# A nanobody against the thioesterase THEM4

The target is acyl-coenzyme A thioesterase THEM4 from Gammaproteobacteria, possibly a single domain of it. Its site combines a partly hydrophobic helical surface, bordered by acidic residues, with neighbouring loops and the C-terminal tail.

Target sequence: MAAATSPYDPGSQEATYWQARQRLASATRALNEKLVSTDIDPELAAALTEKIEGLAAELSQAQQVTGLVDMAKRGQRGTIDDVMGELVSVGGRSHPCSPELLWQEEPNRIIGTVTFGQAFEGPPGHVHGGWVAGVLDHLMGMTHVRTGHPGMTGGLSVRYLKPTPLNQRIEVSAQATELDDKRTEVKAEMRFGETTTATAEAIFVRVDREKFGFETP

Starting nanobody: QVQLVESGGGSVQAGGSLRLSCAASGSDLIFYIFGWFRQAPGKEREGVAALVAQSGITYYANSVKGRFTVSLDNAKNTVYLQMNSLKPEDTALYYCAAKRIGWFQNGPPEDYRYWGQGTQVTVSA

Computed backbone of the complex, before any changes:
Amino acid sequence: MAAATSPYDPGSQEATYWQARQRLASATRALNEKLVSTDIDPELAAALTEKIEGLAAELSQAQQVTGLVDMAKRGQRGTIDDVMGELVSVGGRSHPCSPELLWQEEPNRIIGTVTFGQAFEGPPGHVHGGWVAGVLDHLMGMTHVRTGHPGMTGGLSVRYLKPTPLNQRIEVSAQATELDDKRTEVKAEMRFGETTTATAEAIFVRVDREKFGFETP
Amino acid sequence: QVQLVESGGGSVQAGGSLRLSCAASGSDLIFYIFGWFRQAPGKEREGVAALVAQSGITYYANSVKGRFTVSLDNAKNTVYLQMNSLKPEDTALYYCAAKRIGWFQNGPPEDYRYWGQGTQVTVSA
């Protein structure tokens, strides 16, 4: 069973901040789920539109942020890696558009769980293949960076073996294997129970990224 | 979650050697990157060397490549910085720092969450 791991020290300012943002993201995800799972008539849709537009207008009055690096520079937000763990579009704990991915680290391997609601439906009753691929891609990226080898994806292959069902606990895993001194292979799978619904593989090619030495990217 | 204590600083003549130690304590240290940073008077803190605990991969600033070596003793949870062929410009307060492995394998001081209090290295001409 994958357990959520907090990167923050208990009681720290960044822990408090991101817990609040995670609750906001959770509330927003619940709204999105209801929007696609409710038979909304036009009068109700119009009323909800005004309320949502009002919320967006309120946010426009607050201080704006132009990306993850800018967010990290605000102080009390943790490091750039903390901000990325919260706000990347797939896997971000505080990202309102992301399915909630819970994961656990092991050397060269990550295991996790995700549940996709109707907001992620593609084939009727099942998860859209793009979301399947996105979750696998994100998990593989996380697994690759934990090898400590800097590198870029040379390609991504995803095979869809069976439909992944909505509203079920889905298990995901990725494992890295070094092929040689320049290449790392990462393989991932998505499973419902004992059934593998999708697999993915990628080759990461090590690069010498001099501009990422000890300076801000 | 991680505590770092440096030792081994001191004074040495140019051309000499010193070895700095950084005793690390905490949980899940295998998932960390350990960095050495330095700050000379009137200058900003700069990266010197880094080591990824899990893989052993190392990074070095161009100014110290070939002269400095970073290493890790897993049994003692201690990170070392071996400094050879020291120059007066290496004079600085040296810090050990740690960050959890993330999207960047090394990076500026802002990426590192945990810091030691520093140990002084003075290289006389």
């Amino acid at each position: 069973m994958a357990a959520a791991t907090s990167p923050y020290d208990p009681g720290s300012q960044e822990a408090t901040y991101w817990q609040a943002r995670q609750r906001l993201a959770s509330a927003t995800r619940a709204l999105n789920e209801k929007l696609v799972s409710t038979d909304i008539d036009p009068e109700l849709a119009a009323a909800l539109t005004e309320k949502i537009e009002g919320l967006a207008a309120e946010l426009s009055q607050a201080q704006q942020v132009t990306g993850l690096v800018d967010m990290a520079k605000r102080g009390q937000r943790g490091t750039i890696d903390d901000v990325m763990g919260e706000l990347v579009s797939v896997g971000g704990r505080s990202h309102p558009c992301s399915p909630e991915l819970l994961w656990q680290e092991e050397p060269n391997r990550i295991i996790g769980t995700v549940t996709f609601g109707q907001a992620f439906e593609g084939p009727p009753g099942h998860v859209h293949g793009g979301w399947v691929a996105g979750v696998l891609d994100h998990l593989m990226g996380m697994t690759h960076v934990r090898t400590g080898h800097p590198g870029m994806t040379g390609g991504l292959s995803v095979r869809y073996l069976k439909p992944t069902p909505l509203n079920q606990r889905i298990e995901v895993s990725a494992q890295a294997t070094e092929l040689d001194d320049k290449r790392t292979e990462v393989k991932a799978e998505m499973r419902f129970g004992e059934t593998t619904t999708a697999t993915a593989e990628a080759i990461f090619v090590r690069v010498d990224r001099e501009k990422f030495g000890f300076e801000t990217p | 979650q991680v505590q770092l204590v440096e030792s081994g600083g001191g004074s040495v003549q140019a051309g000499g050697s010193l070895r700095l130690s950084c005793a690390a304590s905490g949980s899940d240290l295998i998932f960390y990157i350990f960095g050495w940073f330095r700050q000379a008077p009137g200058k900003e803190r700069e990266g010197v060397a880094a080591l990824v605990a899990q893989s052993g991969i190392t990074y070095y600033a161009n100014s110290v490549k070939g002269r400095f070596t970073v290493s890790l003793d897993n049994a003692k949870n201690t990170v070392y910085l071996q400094m050879n062929s020291l120059k007066p410009e290496d004079t600085a307060l040296y810090y050990c720092a740690a960050k959890r492995i993330g999207w960047f394998q090394n990076g500026p001081p802002e990426d590192y969450r945990y810091w030691g209090q520093g140990t002084q290295v003075t290289v006389s001409a």

Nothing here is measured: every structure and every effect on binding is a prediction. Numbering runs sequentially along each chain and follows no antibody scheme.

At the outset, the binder's CDR3 lays W103 and F104 against the helices around target M84, while its K99, R100 and R113 pair with target D81, E105 and D82, respectively. CDR2 sits by target G148. All replacements are in the binder.

## CDR3 and CDR2 along the target's loops

The first candidate is I57R+Q105F+P108R. In CDR2, I57 rests on target G148 and H149. In CDR3, Q105 touches target G148 and P150 and hydrogen-bonds to the V145 backbone, while P108 lies along target F214, E215 and T216. If these replacements are made, the binder is predicted to bind better, so this becomes the running best. R57 forms a salt bridge with target E178, F105 covers target G148 through P150, and R108 leaves the tail. The new charge pair and ring may outweigh several lost tail contacts, but their contributions cannot be separated.

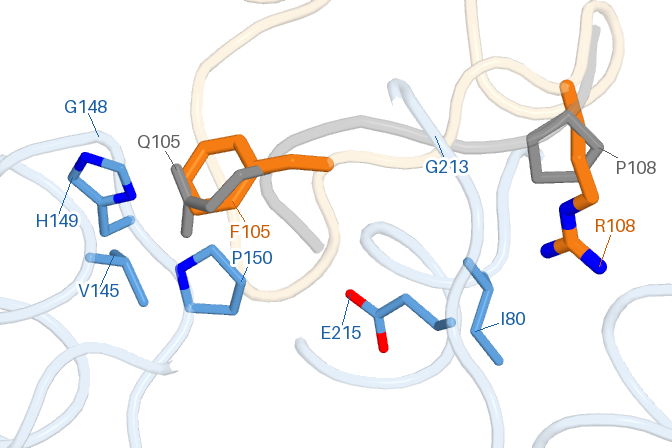
Q105F and P108R near target I80, G148, H149, P150 and E215, with old side chains gray, new ones orange and target residues blue. Throughout, dashed lines are the polar contacts of just the one model drawn; the text counts only contacts that most of the models share.

G102R+G107A+Y112F changes CDR3, where G102 grazes target D81 and V145, G107 shares a backbone hydrogen bond with target G213, and Y112 brushes target T79. Assuming the binder acquires all three, the complex is expected to be less stable. A107 meets target F212, F112 has no lasting partner, and R102 lands near target R93. Charge repulsion in this pose may contribute, as may binder W103 losing contact with target G141 and V145.

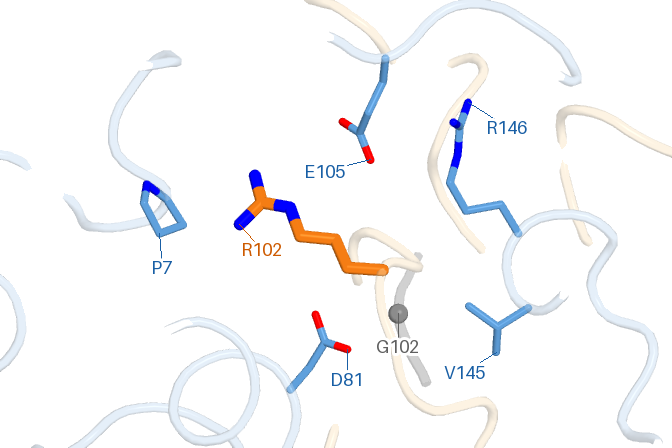
G102R with target D81, E105, V145 and R146.

Next comes Q54G+G102A+F105N. In CDR2, Q54 touches target P107 and hydrogen-bonds to N108; G102 sits lightly by target D81, and F105 covers the target's G148 loop. In the presence of these replacements, predicted binding appears greatly diminished. No reliable pose emerges, so stripping the Q54 side chain and the F105 ring is only a plausible cause.

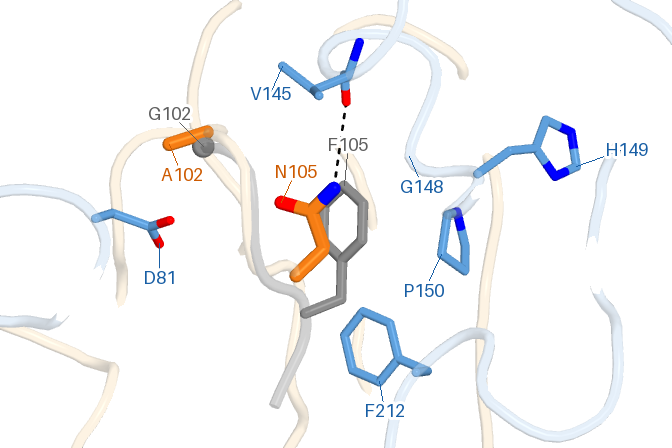
F105N and G102A with target D81, V145, H149 and P150.

G107A alone adds a methyl group where the binder's backbone bonds to target G213. Assessed for binding, this variant is predicted to hold about as strongly as the running best, which is retained. A107 contacts target F214 in place of that bond, perhaps an even exchange.

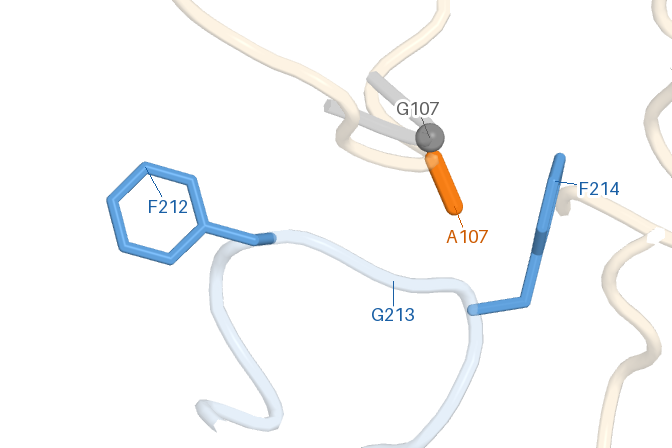
G107A beside target F212, G213 and F214.

S55A removes a CDR2 hydroxyl from a residue that only skims target T147. With it in place, computed binding stays about level, and serine is kept. Alanine skims the same residue, suggesting that the hydroxyl does little here.

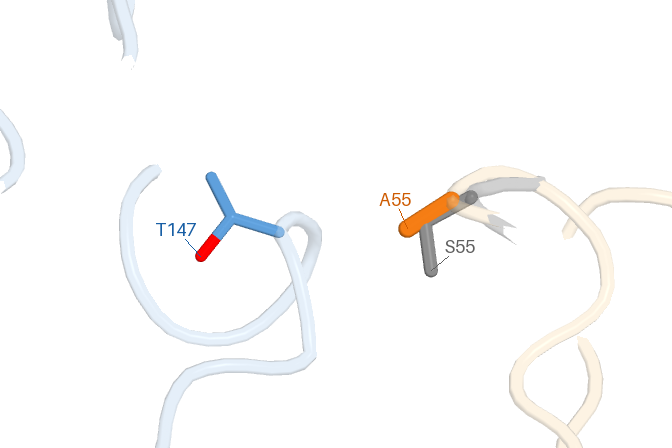
S55A beside target T147.

F105L exchanges the ring over target G148, H149 and P150 for a branched aliphatic group. If it is made, the binder is predicted to bind about equally well. Leucine keeps only the P150 contact, so a smaller hydrophobic group on that proline seems sufficient. The running best keeps F105.

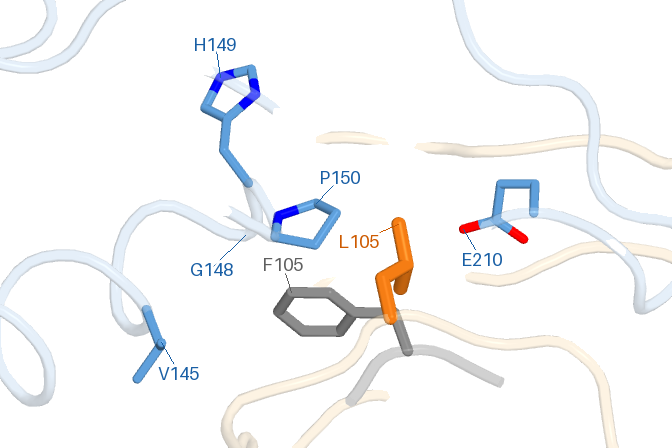
F105L against target G148, H149 and P150.

## The CDR2 face and the acidic rim

In Y59I+K99Y+R108L, Y59 of CDR2 starts out hydrogen-bonded to the backbone of target G148, K99 paired with target D81, and R108 just reaching target I80. Assuming the binder acquires this set, the modelled complex is far less stable. There is no trustworthy pose to inspect, but isoleucine cannot supply the tyrosine's hydrogen bond, nor tyrosine the lysine's charge.

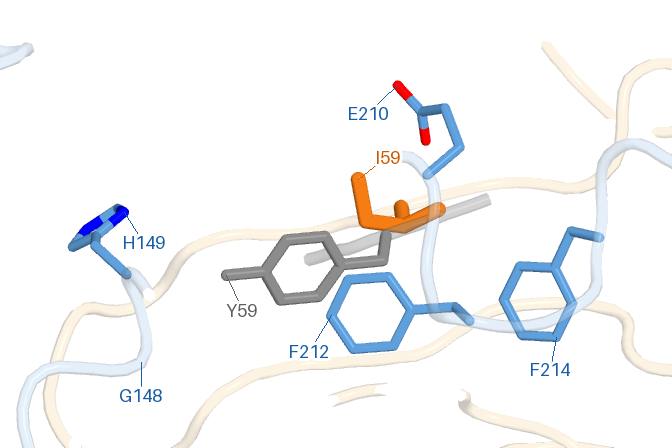
Y59I near target G148, H149 and F212.

S55N+K99Y+G107T alters the light touch on target T147, the salt bridge to target D81 and the glycine bonded to target G213. In its presence, predicted binding appears sharply diminished, again without a dependable pose. K99Y is common to both setbacks, which points toward the salt bridge without isolating it. A β-branched threonine could also crowd the target's tail.

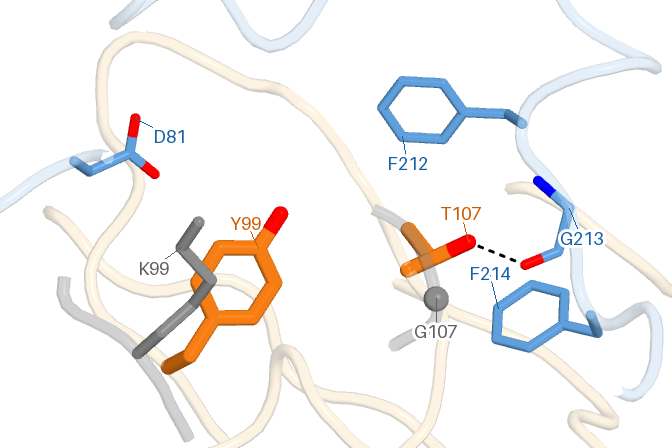
G107T and K99Y with target D81, F212, G213 and F214.

Q54R+Y59W+G102R replaces the glutamine at target P107 and N108, the tyrosine bonded to target G148, and the glycine near target D81. This variant is predicted to bind more strongly than the running best, and succeeds it. R54 keeps the bond to target N108 and adds bonds to the P107 and R146 backbones. W59 bonds to the backbone of target R209 and leans on G213, while R102 rests against target D81. Arginine and tryptophan both donate hydrogen bonds, which probably suits these backbone carbonyls. G102R also appears in an earlier losing set, so its own worth is unclear.

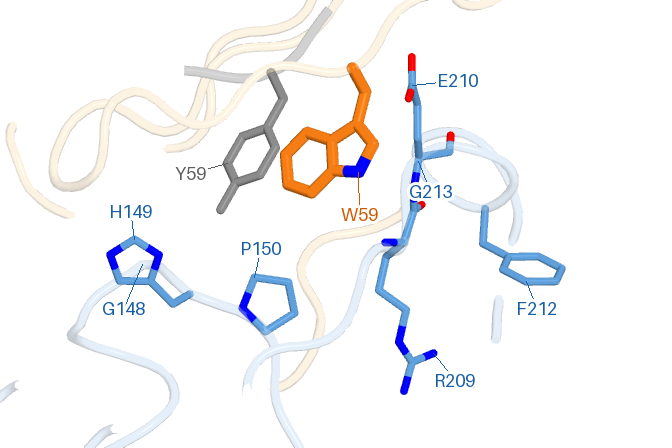
Y59W among target G148, P150, R209 and G213.

R54K+R57K+N106F acts on that R54 network, on R57, now against target P150, and on N106 of CDR3, which touches the target's tail and bonds to its E215 backbone. With these in place, computed binding falls steeply, and the pose is too uncertain to read. Both positive charges are conserved, so the loss may reflect arginine's reach and hydrogen-bonding geometry, though a cost from F106 cannot be excluded.

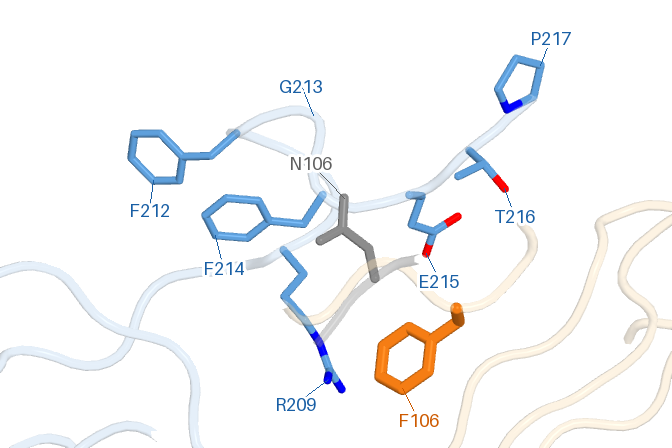
N106F beside target F212, G213, E215 and P217.

## The target's tail and the neighbouring loop

I101L+G107A+Y112F concerns CDR3: I101 touches target V145, G107 bonds to the backbone of target G213, and Y112 grazes target T79. If these replacements are made, the binder is expected to bind better, and all three are carried forward. L101 and F112 keep the same partners, while A107 preserves the backbone bond and fits against target G213 and F214. That fit may help, but G107A is neutral alone in an earlier background, and G107A+Y112F loses there alongside G102R. Either L101 or the changed surroundings could make the difference.

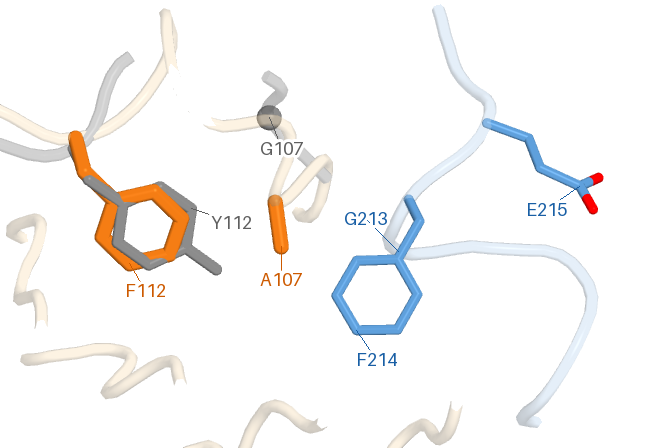
G107A and Y112F with target G213, F214 and E215.

S55A returns in a setting where S55 touches target G148 and H149 and hydrogen-bonds to the G148 backbone. Assuming the binder acquires it, the complex is predicted to be about as stable as before, and serine stays. Alanine keeps the packing without the bond, which may be worth little more than a bond to water.

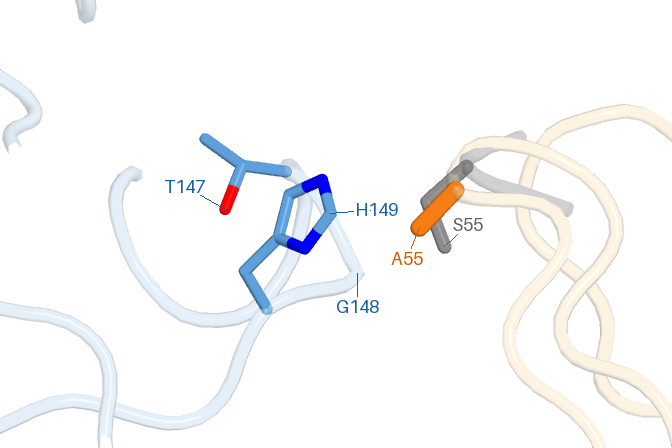
S55A beside target T147, G148 and H149.

N106Y replaces an asparagine that, in the running best, rests only on target P217. In its presence, modelled binding appears enhanced, and the replacement is adopted. Y106 spans target F212, E215 and P217, while binder W59 and F105 gain hydrogen bonds to the backbones of target K211 and G213. Here the credit belongs to one replacement, whose broad ring probably helps seat the tail. The earlier loss with F106 may therefore stem from the accompanying lysines, the background or the missing hydroxyl.

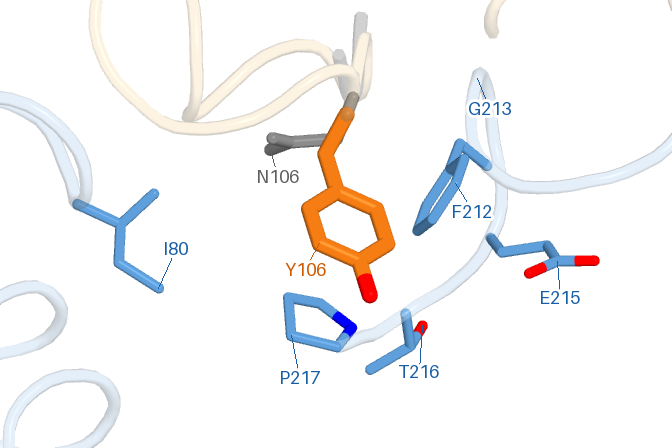
N106Y against target F212, E215 and P217.

T58A+R102K+Y106G changes T58 in CDR2, hydrogen-bonded to target R209, along with R102, now paired with target E105, and the tyrosine on the tail. With these in place, predicted binding falls a long way. K102 preserves the salt bridge, but A58 and G106 make no lasting contact, W59 loses part of its hold, and framework K65 parts from target E210. A loosened grip on the tail is the likeliest reading.

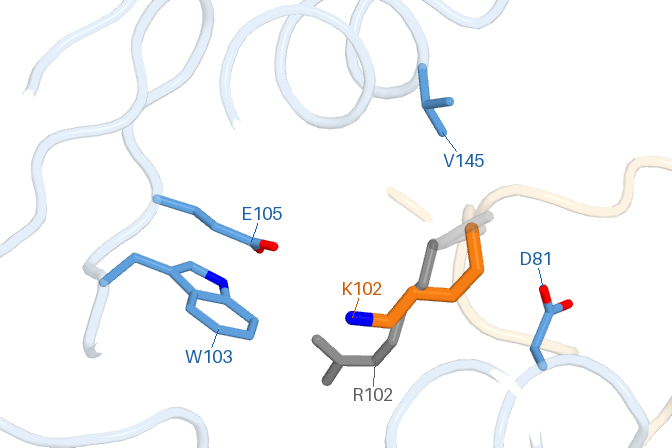
R102K near target D81, E105 and V145.

V52T+D111Y+F112D involves V52 of CDR2, lying on target G148, and two CDR3 residues that only brush the target around T79. If they are made, the binder is predicted to bind far worse. No credible pose results, and the sparse original contacts do not explain so large a loss. A disturbed CDR3 conformation is one possibility.

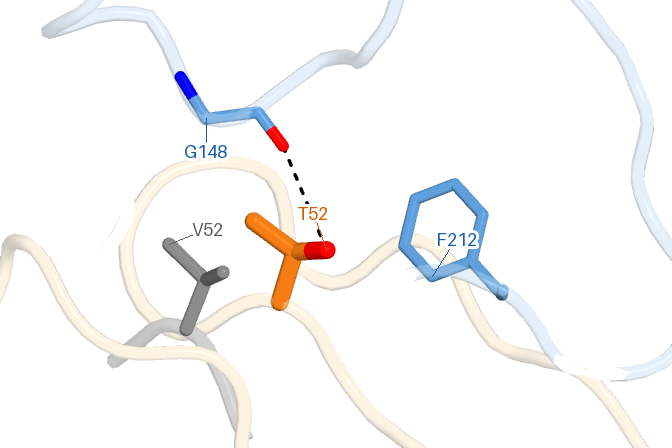
V52T near target G148 and F212.

## The interface as a whole

The overall best is the candidate that adds N106Y, and it is predicted to bind far better than the starting nanobody. It carries Q54R+I57R+Y59W+I101L+G102R+Q105F+N106Y+G107A+P108R+Y112F.

Its sequence: QVQLVESGGGSVQAGGSLRLSCAASGSDLIFYIFGWFRQAPGKEREGVAALVARSGRTWYANSVKGRFTVSLDNAKNTVYLQMNSLKPEDTALYYCAAKRLRWFFYARPEDFRYWGQGTQVTVSA

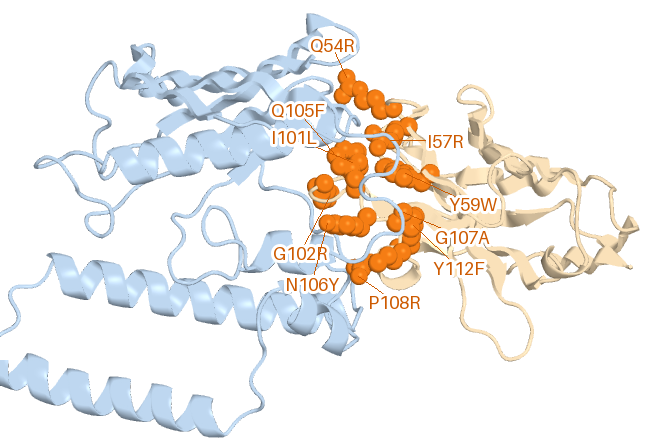
The whole complex, with the target pale blue, the binder pale orange and side chains that differ from the start as orange spheres.

The predictions favor a hydrophobic CDR3 centre with positive charges around it. Binder W103 and F104 cover the helices around target M84, although neither is tested by replacement, and L101 meets target V145. Around them, K99 pairs with target D81, R100 and R102 with target E105, and R113 with target D82.

Toward the tail, they favor phenylalanine or leucine at binder position 105 over target P150, a small residue at 107 beside target G213 and, on the cleanest evidence, tyrosine at 106. In CDR2 they favor hydrogen-bonding side chains, with R54, R57 and W59 reaching target backbone and T58 meeting target R209, while position 55 accepts serine or alanine.

They argue against removing the charge at binder position 99, cutting 54 or 106 down to glycine, putting asparagine at 105, treating lysine as equivalent to the CDR2 arginines, or making V52T+D111Y+F112D. Each of these cautions rests on combined replacements.